# Substitutions in a nanobody against an aldolase

The target is 2,4-dihydroxyhept-2-ene-1,7-dioic acid aldolase from Chitinibacteraceae.

Target sequence: MPAAHATVMTPDGARFLFKLCKHFAKKIPVEFDERHGRAAFAFGHCTLTATDESLRFDCVSDSDEALARLQSVVVDHLALMTRANPLPVAWIAGA

Starting nanobody, numbered sequentially along the chain: EVQLVESGGGLVQPGGSLRLSCAASGFNVEYIILSWVRQAPGKGLEWIGRIKLMGEINYNPSLESLVTISRDNSKNTLYLQMNSLRAEDTATYYCARDRLEPSGSPFVYVPDVWGQGTTVTVSS

Computed backbone of the complex, before any changes:
């Protein structure tokens, strides 16, 4: 299955994880705690992992098109909360 | 340091009710996943239920009609209300913080902080 991951360097990883997961949980199934989350979209899933210095996203989808859509959802939502201090997201193909 | 302290146990007659408390420190209860677990004398651990960050509560189906879990964020406390108590409900009751295991699917809950327990005895 198509997959990609990215790690964003930030001291605010747990805060961003919480905000993202709480937002997604309003519309889709999400399981999360302060350090880990999994959002189950209809077209794939995203696992979030926070450390004191980073936030990692692991995306898996049924097709390349679905993966690109999932990556865009992640990037767009992170951008909304980091407008003042943008955090670049660099995707690496594979699990 | 995360600490969980249970209270409210004691002796109760069959058919009675009891509310247990789990006071948390070092964490806000609204940001952690919490479970109630019990252990009857000479038996293994029995999971009672879990409250998740968004307030969703999952119960052990065999106990769901007998218990109610609630959370008071202003008091940083988790509660277990037990009704229609029977002798087989005699146990030590624990609260625990669960963390999400990072591997695979489905997600697995793993308790990583336990309280000391509070003992409930149901006896005539």

Every structure and binding effect described here is a computational prediction, not a measurement.

## Leu100Ile and Ser105Asp

In the binder's CDR3, Leu100 lies against target Glu31, Phe32 and Asp33 and makes a backbone hydrogen bond to Asp33, while Ser105 grazes target Arg38. If both substitutions were made, binding would probably be about the same.

Ile100 keeps the hydrogen bond, and Asp105 forms a salt bridge with Arg38, for no net gain. The starting sequence remains the working design.

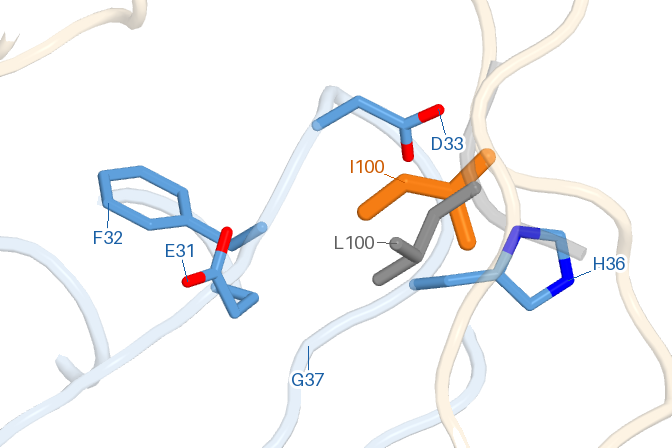
Leu100Ile, with the old side chain gray, the new one orange, and target Glu31, Phe32, Asp33, His36 and Gly37 blue. Dashes in these pictures mark polar contacts in a single prediction; the description keeps to bonds found in a majority of the models.

## Pro102Lys and Pro111Phe

In CDR3, Pro102 rests on target His36, and Pro111 has no steady contact. The pair's predicted effect on engagement is neutral.

Lys102 leaves His36 and brushes target Asp58, and Phe111 finds no partner, suggesting that neither proline is essential.

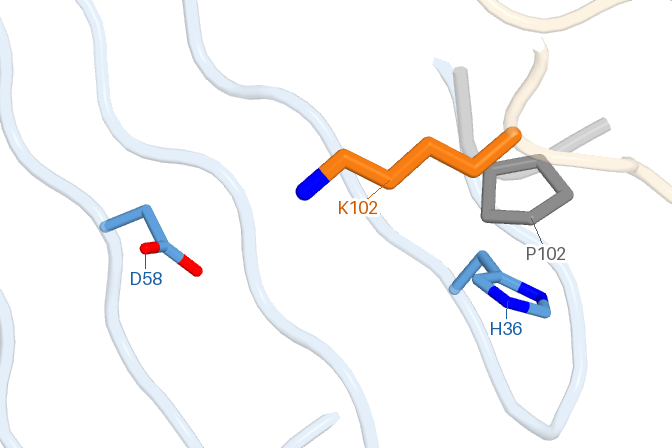
Pro102Lys with target His36 and Asp58.

## Leu100Ile and Phe107Ile

Isoleucine replaces both Leu100 and CDR3's Phe107, which covers target Gly37 and Arg38. This variant is expected to bind about as well as the working design.

Ile107 meets target Glu31 and Arg38, and binder Gly104 gains a backbone hydrogen bond to Arg38, perhaps offsetting the missing ring.

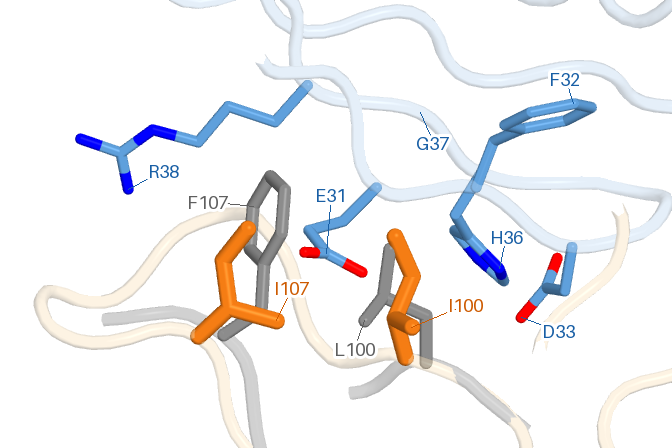
Leu100Ile and Phe107Ile with target Glu31, Phe32, His36 and Arg38.

## Leu100Pro and Ser105Thr

Proline replaces Leu100, bonded to target Asp33, and threonine replaces Ser105, beside target Arg38. The binder bearing both is predicted to engage far less tightly than the working design.

No reliable bound structure emerges. Proline restricts the backbone and lacks an amide hydrogen, so it is the likelier cause.

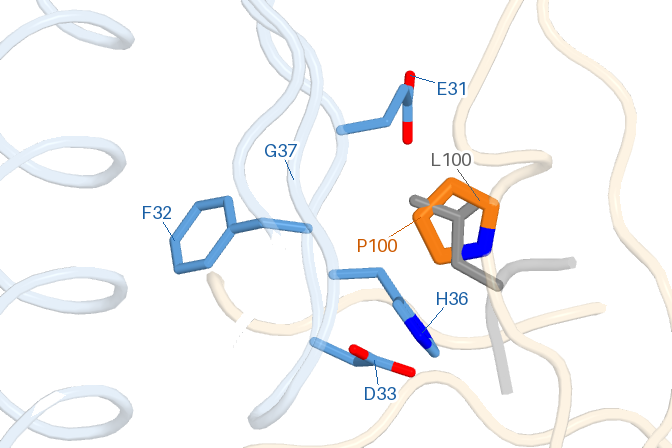
Leu100Pro with target Glu31, Phe32 and Asp33.

## Asn28Arg and Leu53Val

Asn28 in CDR1 has no steady contact, while Leu53 in CDR2 touches target Phe18, Phe32 and Asp33. With these substitutions, binding would probably improve, and this becomes the working design.

Val53 keeps both aromatic partners, and Arg28 makes no lasting contact. Binder Phe107 gains target Thr47, while binder Ile33 loses Asp33. Valine may fit the hydrophobic patch better, but its contribution is not isolated.

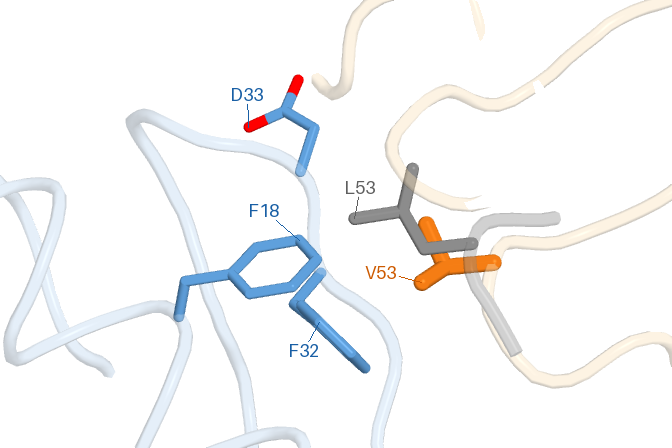
Leu53Val with target Phe18, Phe32 and Asp33.

## Leu100Ile and Tyr109Phe

Binder Leu100 now also contacts target His36, and Tyr109 in CDR3 hydrogen-bonds to target Glu31. Modelled engagement after both substitutions is comparable to that of the working design, which stays.

Lacking the hydroxyl, Phe109 scarcely reaches Glu31. Binder Phe107 gains contact there and may compensate.

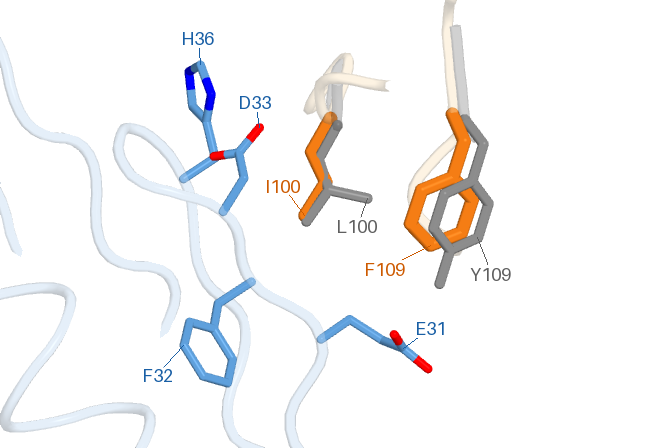
Leu100Ile and Tyr109Phe with target Glu31, Phe32, Asp33 and His36.

## Val29Phe and Ile57Thr

Neither Val29 in CDR1 nor Ile57 in CDR2 steadily touches the target. The variant is predicted to bind better, and both substitutions are carried forward.

The new residues also lack steady contacts, so the effect may be indirect. Binder Tyr31 and Ile33 gain target Glu34 and Asp33, respectively, while binder Leu100 and Phe107 lose target Glu31 and Thr47.

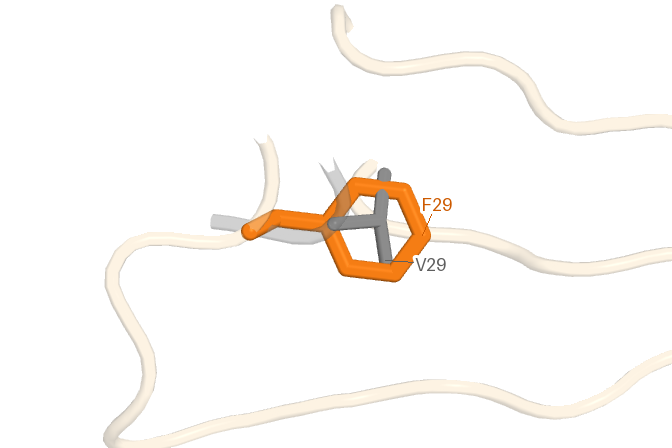
Val29Phe, with the old binder laid onto the new pose and no target residue near enough to draw.

## Tyr31Glu and Asp98His

Tyr31 in CDR1 sits against target Phe18 and Glu34, and Asp98 in CDR3 skims target Asp33. The binder bearing these substitutions is expected to engage far less tightly.

The new glutamate keeps Phe18 but lies near Glu34, where like charges probably repel. His98 makes no steady contact.

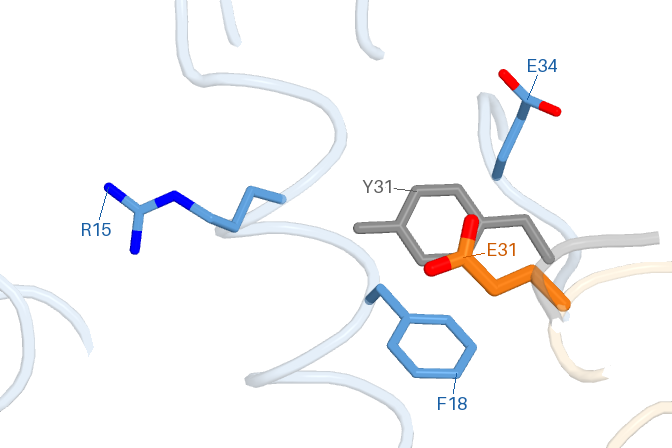
Tyr31Glu with target Arg15, Phe18 and Glu34.

## Met54Leu and Pro102Gly

Met54 in CDR2 contacts target Lys22, Ala25 and Phe32, and binder Pro102 began against target His36. If both were substituted, binding would probably improve, so this becomes the working design.

Leu54 retains Lys22 and Phe32, and Gly102 has no steady partner. Binder Tyr31 gains target Ala14 and a backbone-to-backbone hydrogen bond with Glu34, and binder Leu100 regains target Glu31. Glycine's flexibility may let the loops settle, though either substitution could be responsible.

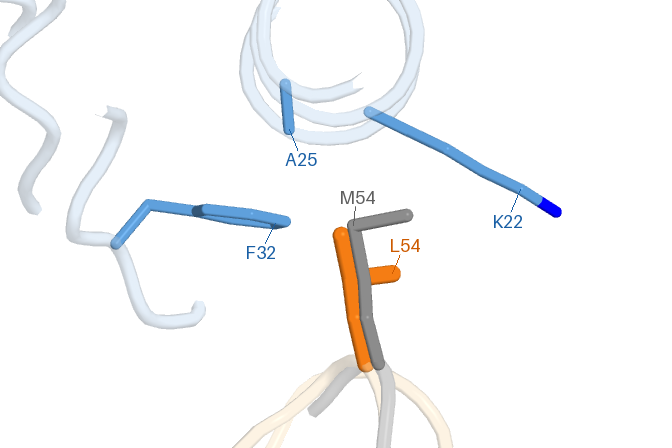
Met54Leu with target Lys22, Ala25 and Phe32.

## Leu100Ile and Tyr109Phe alongside Leu54 and Gly102

This pair recurs with binder Leu100 against target Glu31, Phe32 and Asp33, and binder Tyr109 bonded to Glu31. Its predicted effect is a large reduction in engagement.

Both positions again loosen their hold on Glu31. This time, binder Glu56 also approaches that like charge, and binder Gly104 and Ser105 lose hydrogen bonds to target Arg38. Tolerance of a substitution evidently depends on the surrounding sequence.

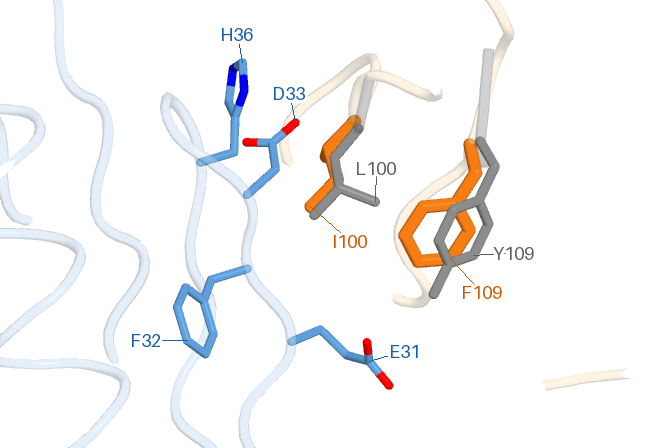
Leu100Ile and Tyr109Phe with target Glu31, Phe32, Asp33 and His36.

## Tyr31Arg and Ile33Val

In CDR1, Tyr31 spans target Ala14, Arg15, Phe18 and Glu34, and Ile33 touches target Asp33. This variant is computed to bind far worse.

Arg31 forms a salt bridge with Glu34 but gives up Ala14 and Arg15, while Val33 loses Asp33. The charge pair apparently cannot replace the lost packing.

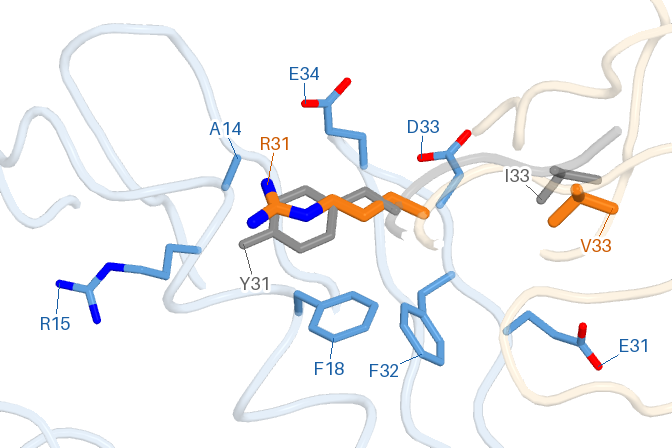
Tyr31Arg and Ile33Val with target Ala14, Arg15, Phe18, Asp33 and Glu34.

## Leu54Thr and Asn58Ser

In CDR2, Leu54 lies against target Lys22 and Phe32, and Asn58 has no steady contact. The binder bearing both substitutions is predicted to engage less tightly.

Thr54 keeps only Phe32, and Ser58 gains nothing. Threonine is probably too short to reach the lysine's hydrocarbon stem.

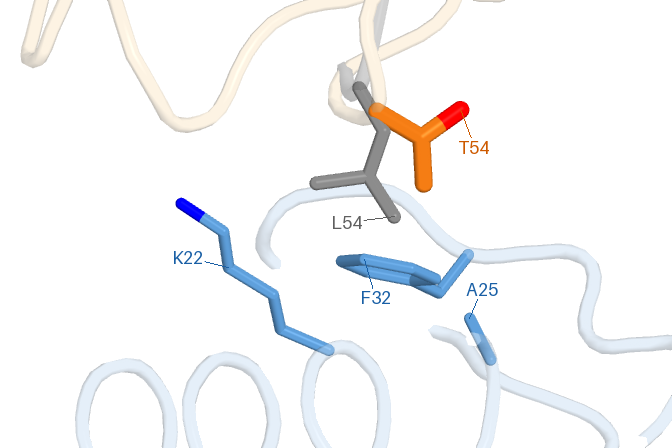
Leu54Thr with target Lys22, Ala25 and Phe32.

## Tyr31Leu and Phe107Tyr

Binder Tyr31 reaches the target helix at Ala14, Arg15 and Phe18, while Phe107 covers target Glu31, His36, Gly37 and Arg38. With both substitutions, binding would probably be compromised.

Tyr107 keeps those partners and adds a hydrogen bond to the Gly37 backbone. Leu31 loses Ala14 and Arg15, the likelier source of the decline.

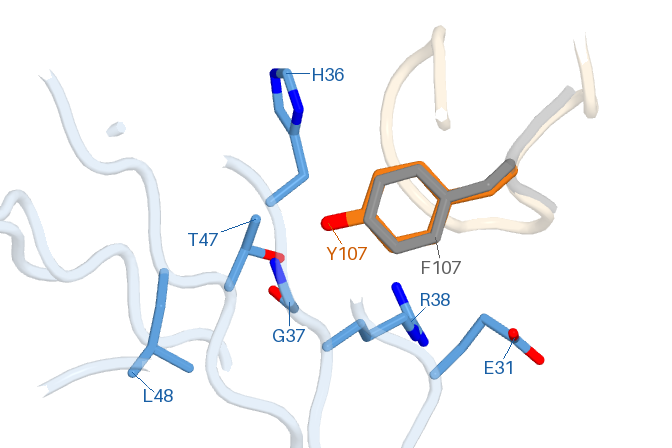
Phe107Tyr with target Glu31, His36, Gly37 and Arg38.

## Val53Ile and Leu54Tyr

Binder Val53 and Leu54 share target Phe32 and touch Phe18 and Lys22, respectively. The computed effect of enlarging both is greatly reduced engagement.

Ile53 loses Phe18. Tyr54 reaches target Ala25 but trades packing against Lys22 for a hydrogen bond to its backbone. Binder Tyr31 loses its bond to target Glu34, suggesting that the bulk shifts the binder.

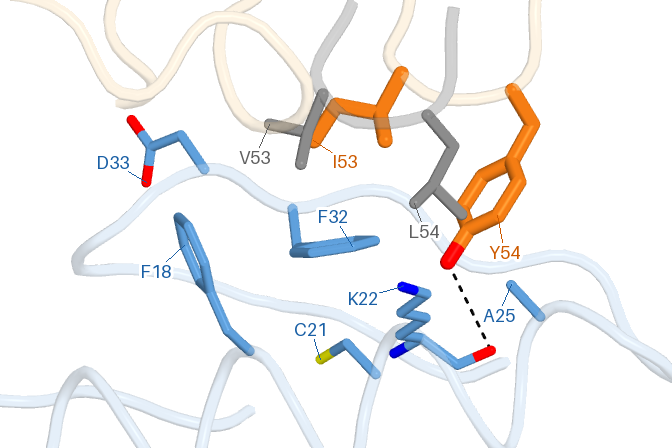
Val53Ile and Leu54Tyr with target Phe18, Lys22, Ala25 and Phe32.

## Leu54Ile and Gly104Ile

Binder Leu54 contacts target Lys22 and Phe32, and Gly104 makes a backbone hydrogen bond to target Arg38. The double isoleucine variant is expected to bind far worse.

Ile54 loses Lys22, as threonine does, so branching near the backbone may fit poorly. Ile104 loses Arg38, perhaps because the loop needs glycine's flexibility.

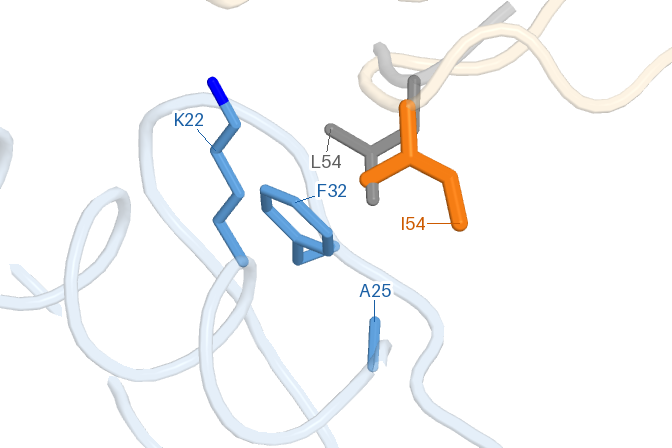
Leu54Ile with target Lys22, Ala25 and Phe32.

## Tyr31Phe and Phe107Thr

These substitutions remove the hydroxyl of binder Tyr31, beside the target helix, and the Phe107 ring, over target His36 to Arg38. The resulting binder is predicted to engage far less tightly.

Phe31 loses target Ala14 and Arg15, and Thr107 keeps only target Glu31. Both losses plausibly contribute.

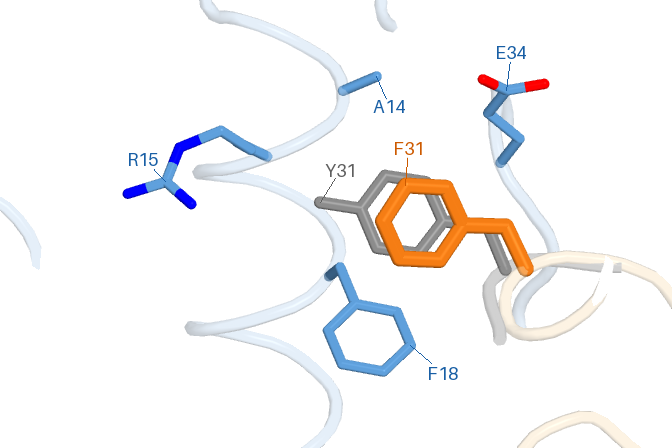
Tyr31Phe with target Ala14, Arg15, Phe18 and Glu34.

## Val53Ala and Leu100Arg

Binder Val53 touches target Phe18 and Phe32, and Leu100 lies along target Glu31 to Asp33. If both were substituted, binding would probably be severely compromised.

Ala53 loses Phe18. Arg100 keeps the Asp33 backbone bond but packs only against target His36, and binder Lys52 loses its salt bridge to Glu31. New bridges from binder Arg97 and Arg99 to target Glu34 apparently cannot compensate.

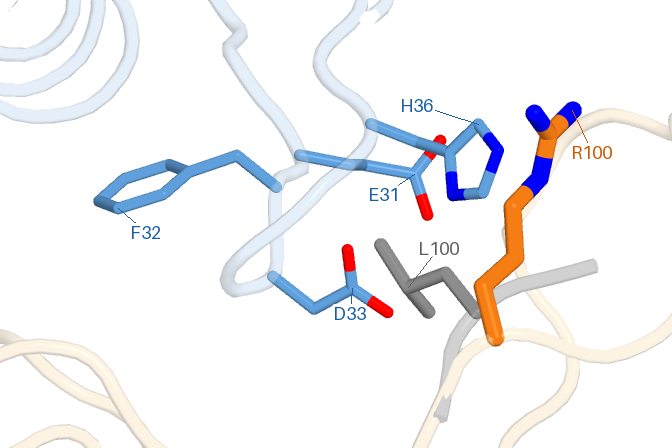
Leu100Arg with target Glu31, Phe32, Asp33 and His36.

## Leu100Lys and Phe107Met

Binder Leu100 and Phe107 together cover target Glu31 to Asp33 and His36 to Arg38. The modelled effect of replacing them is a steep fall in engagement.

Lys100, like arginine, packs only against His36, suggesting that a long, charged side chain fits poorly. Met107 loses target Gly37, and binder Gly104 and Ser105 lose their bonds to Arg38.

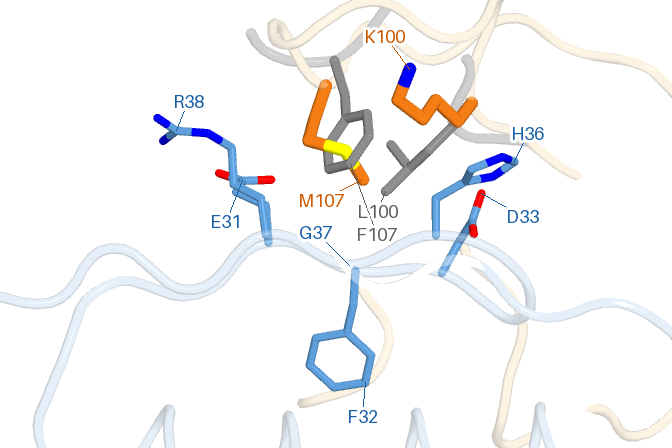
Leu100Lys and Phe107Met with target Glu31, Phe32, His36, Gly37 and Arg38.

## Ser105His and Tyr109Arg

Binder Ser105 and Tyr109 hydrogen-bond to target Arg38 and Glu31, respectively. This variant is predicted to bind far worse.

His105 still bonds to Arg38. Arg109 forms a salt bridge with Glu31 while binder Lys52 loses its own, so the two positive residues may compete for one carboxylate.

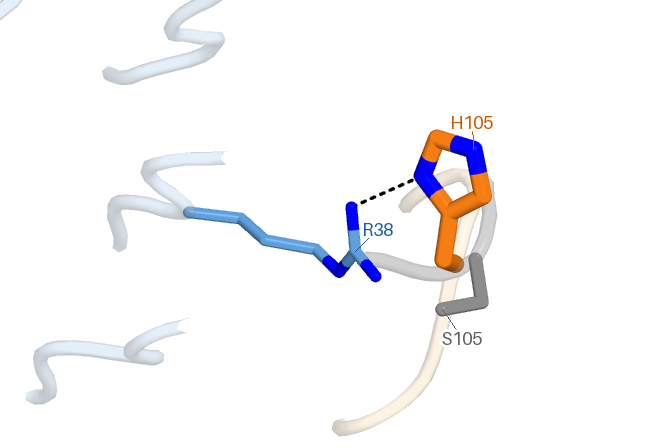
Ser105His with target Arg38.

## The final design

The best design overall carries Asn28Arg, Val29Phe, Leu53Val, Met54Leu, Ile57Thr and Pro102Gly, and is predicted to bind far better than the start.

Final sequence: EVQLVESGGGLVQPGGSLRLSCAASGFRFEYIILSWVRQAPGKGLEWIGRIKVLGETNYNPSLESLVTISRDNSKNTLYLQMNSLRAEDTATYYCARDRLEGSGSPFVYVPDVWGQGTTVTVSS

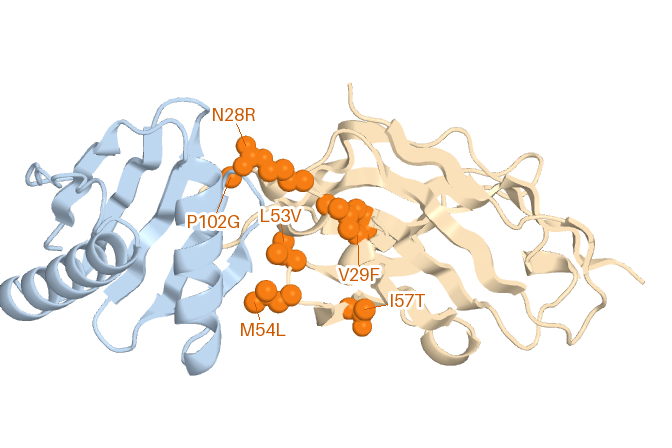
The final complex, with the target pale blue, the binder pale orange and substituted side chains as orange spheres.

The predictions favor hydrophobic packing around target Phe18 and Phe32, supplied by medium-sized Val53, Leu54 and Leu100 of the binder. They also favor two binder aromatics: Tyr31, reaching from target Ala14 to Glu34, and Phe107, covering target His36 to Arg38. In the favored polar network, binder Lys52 and Tyr109 hold target Glu31, binder Gly104 and Ser105 hold target Arg38, and binder Arg28 now forms a salt bridge with target Glu34.

Since substitutions come in pairs, single-position rules remain inferences. The predictions disfavor replacing binder Tyr31, placing proline or positive charge at 100, using threonine, isoleucine or tyrosine at 54, and adding salt bridges at the expense of existing packing or charge pairs.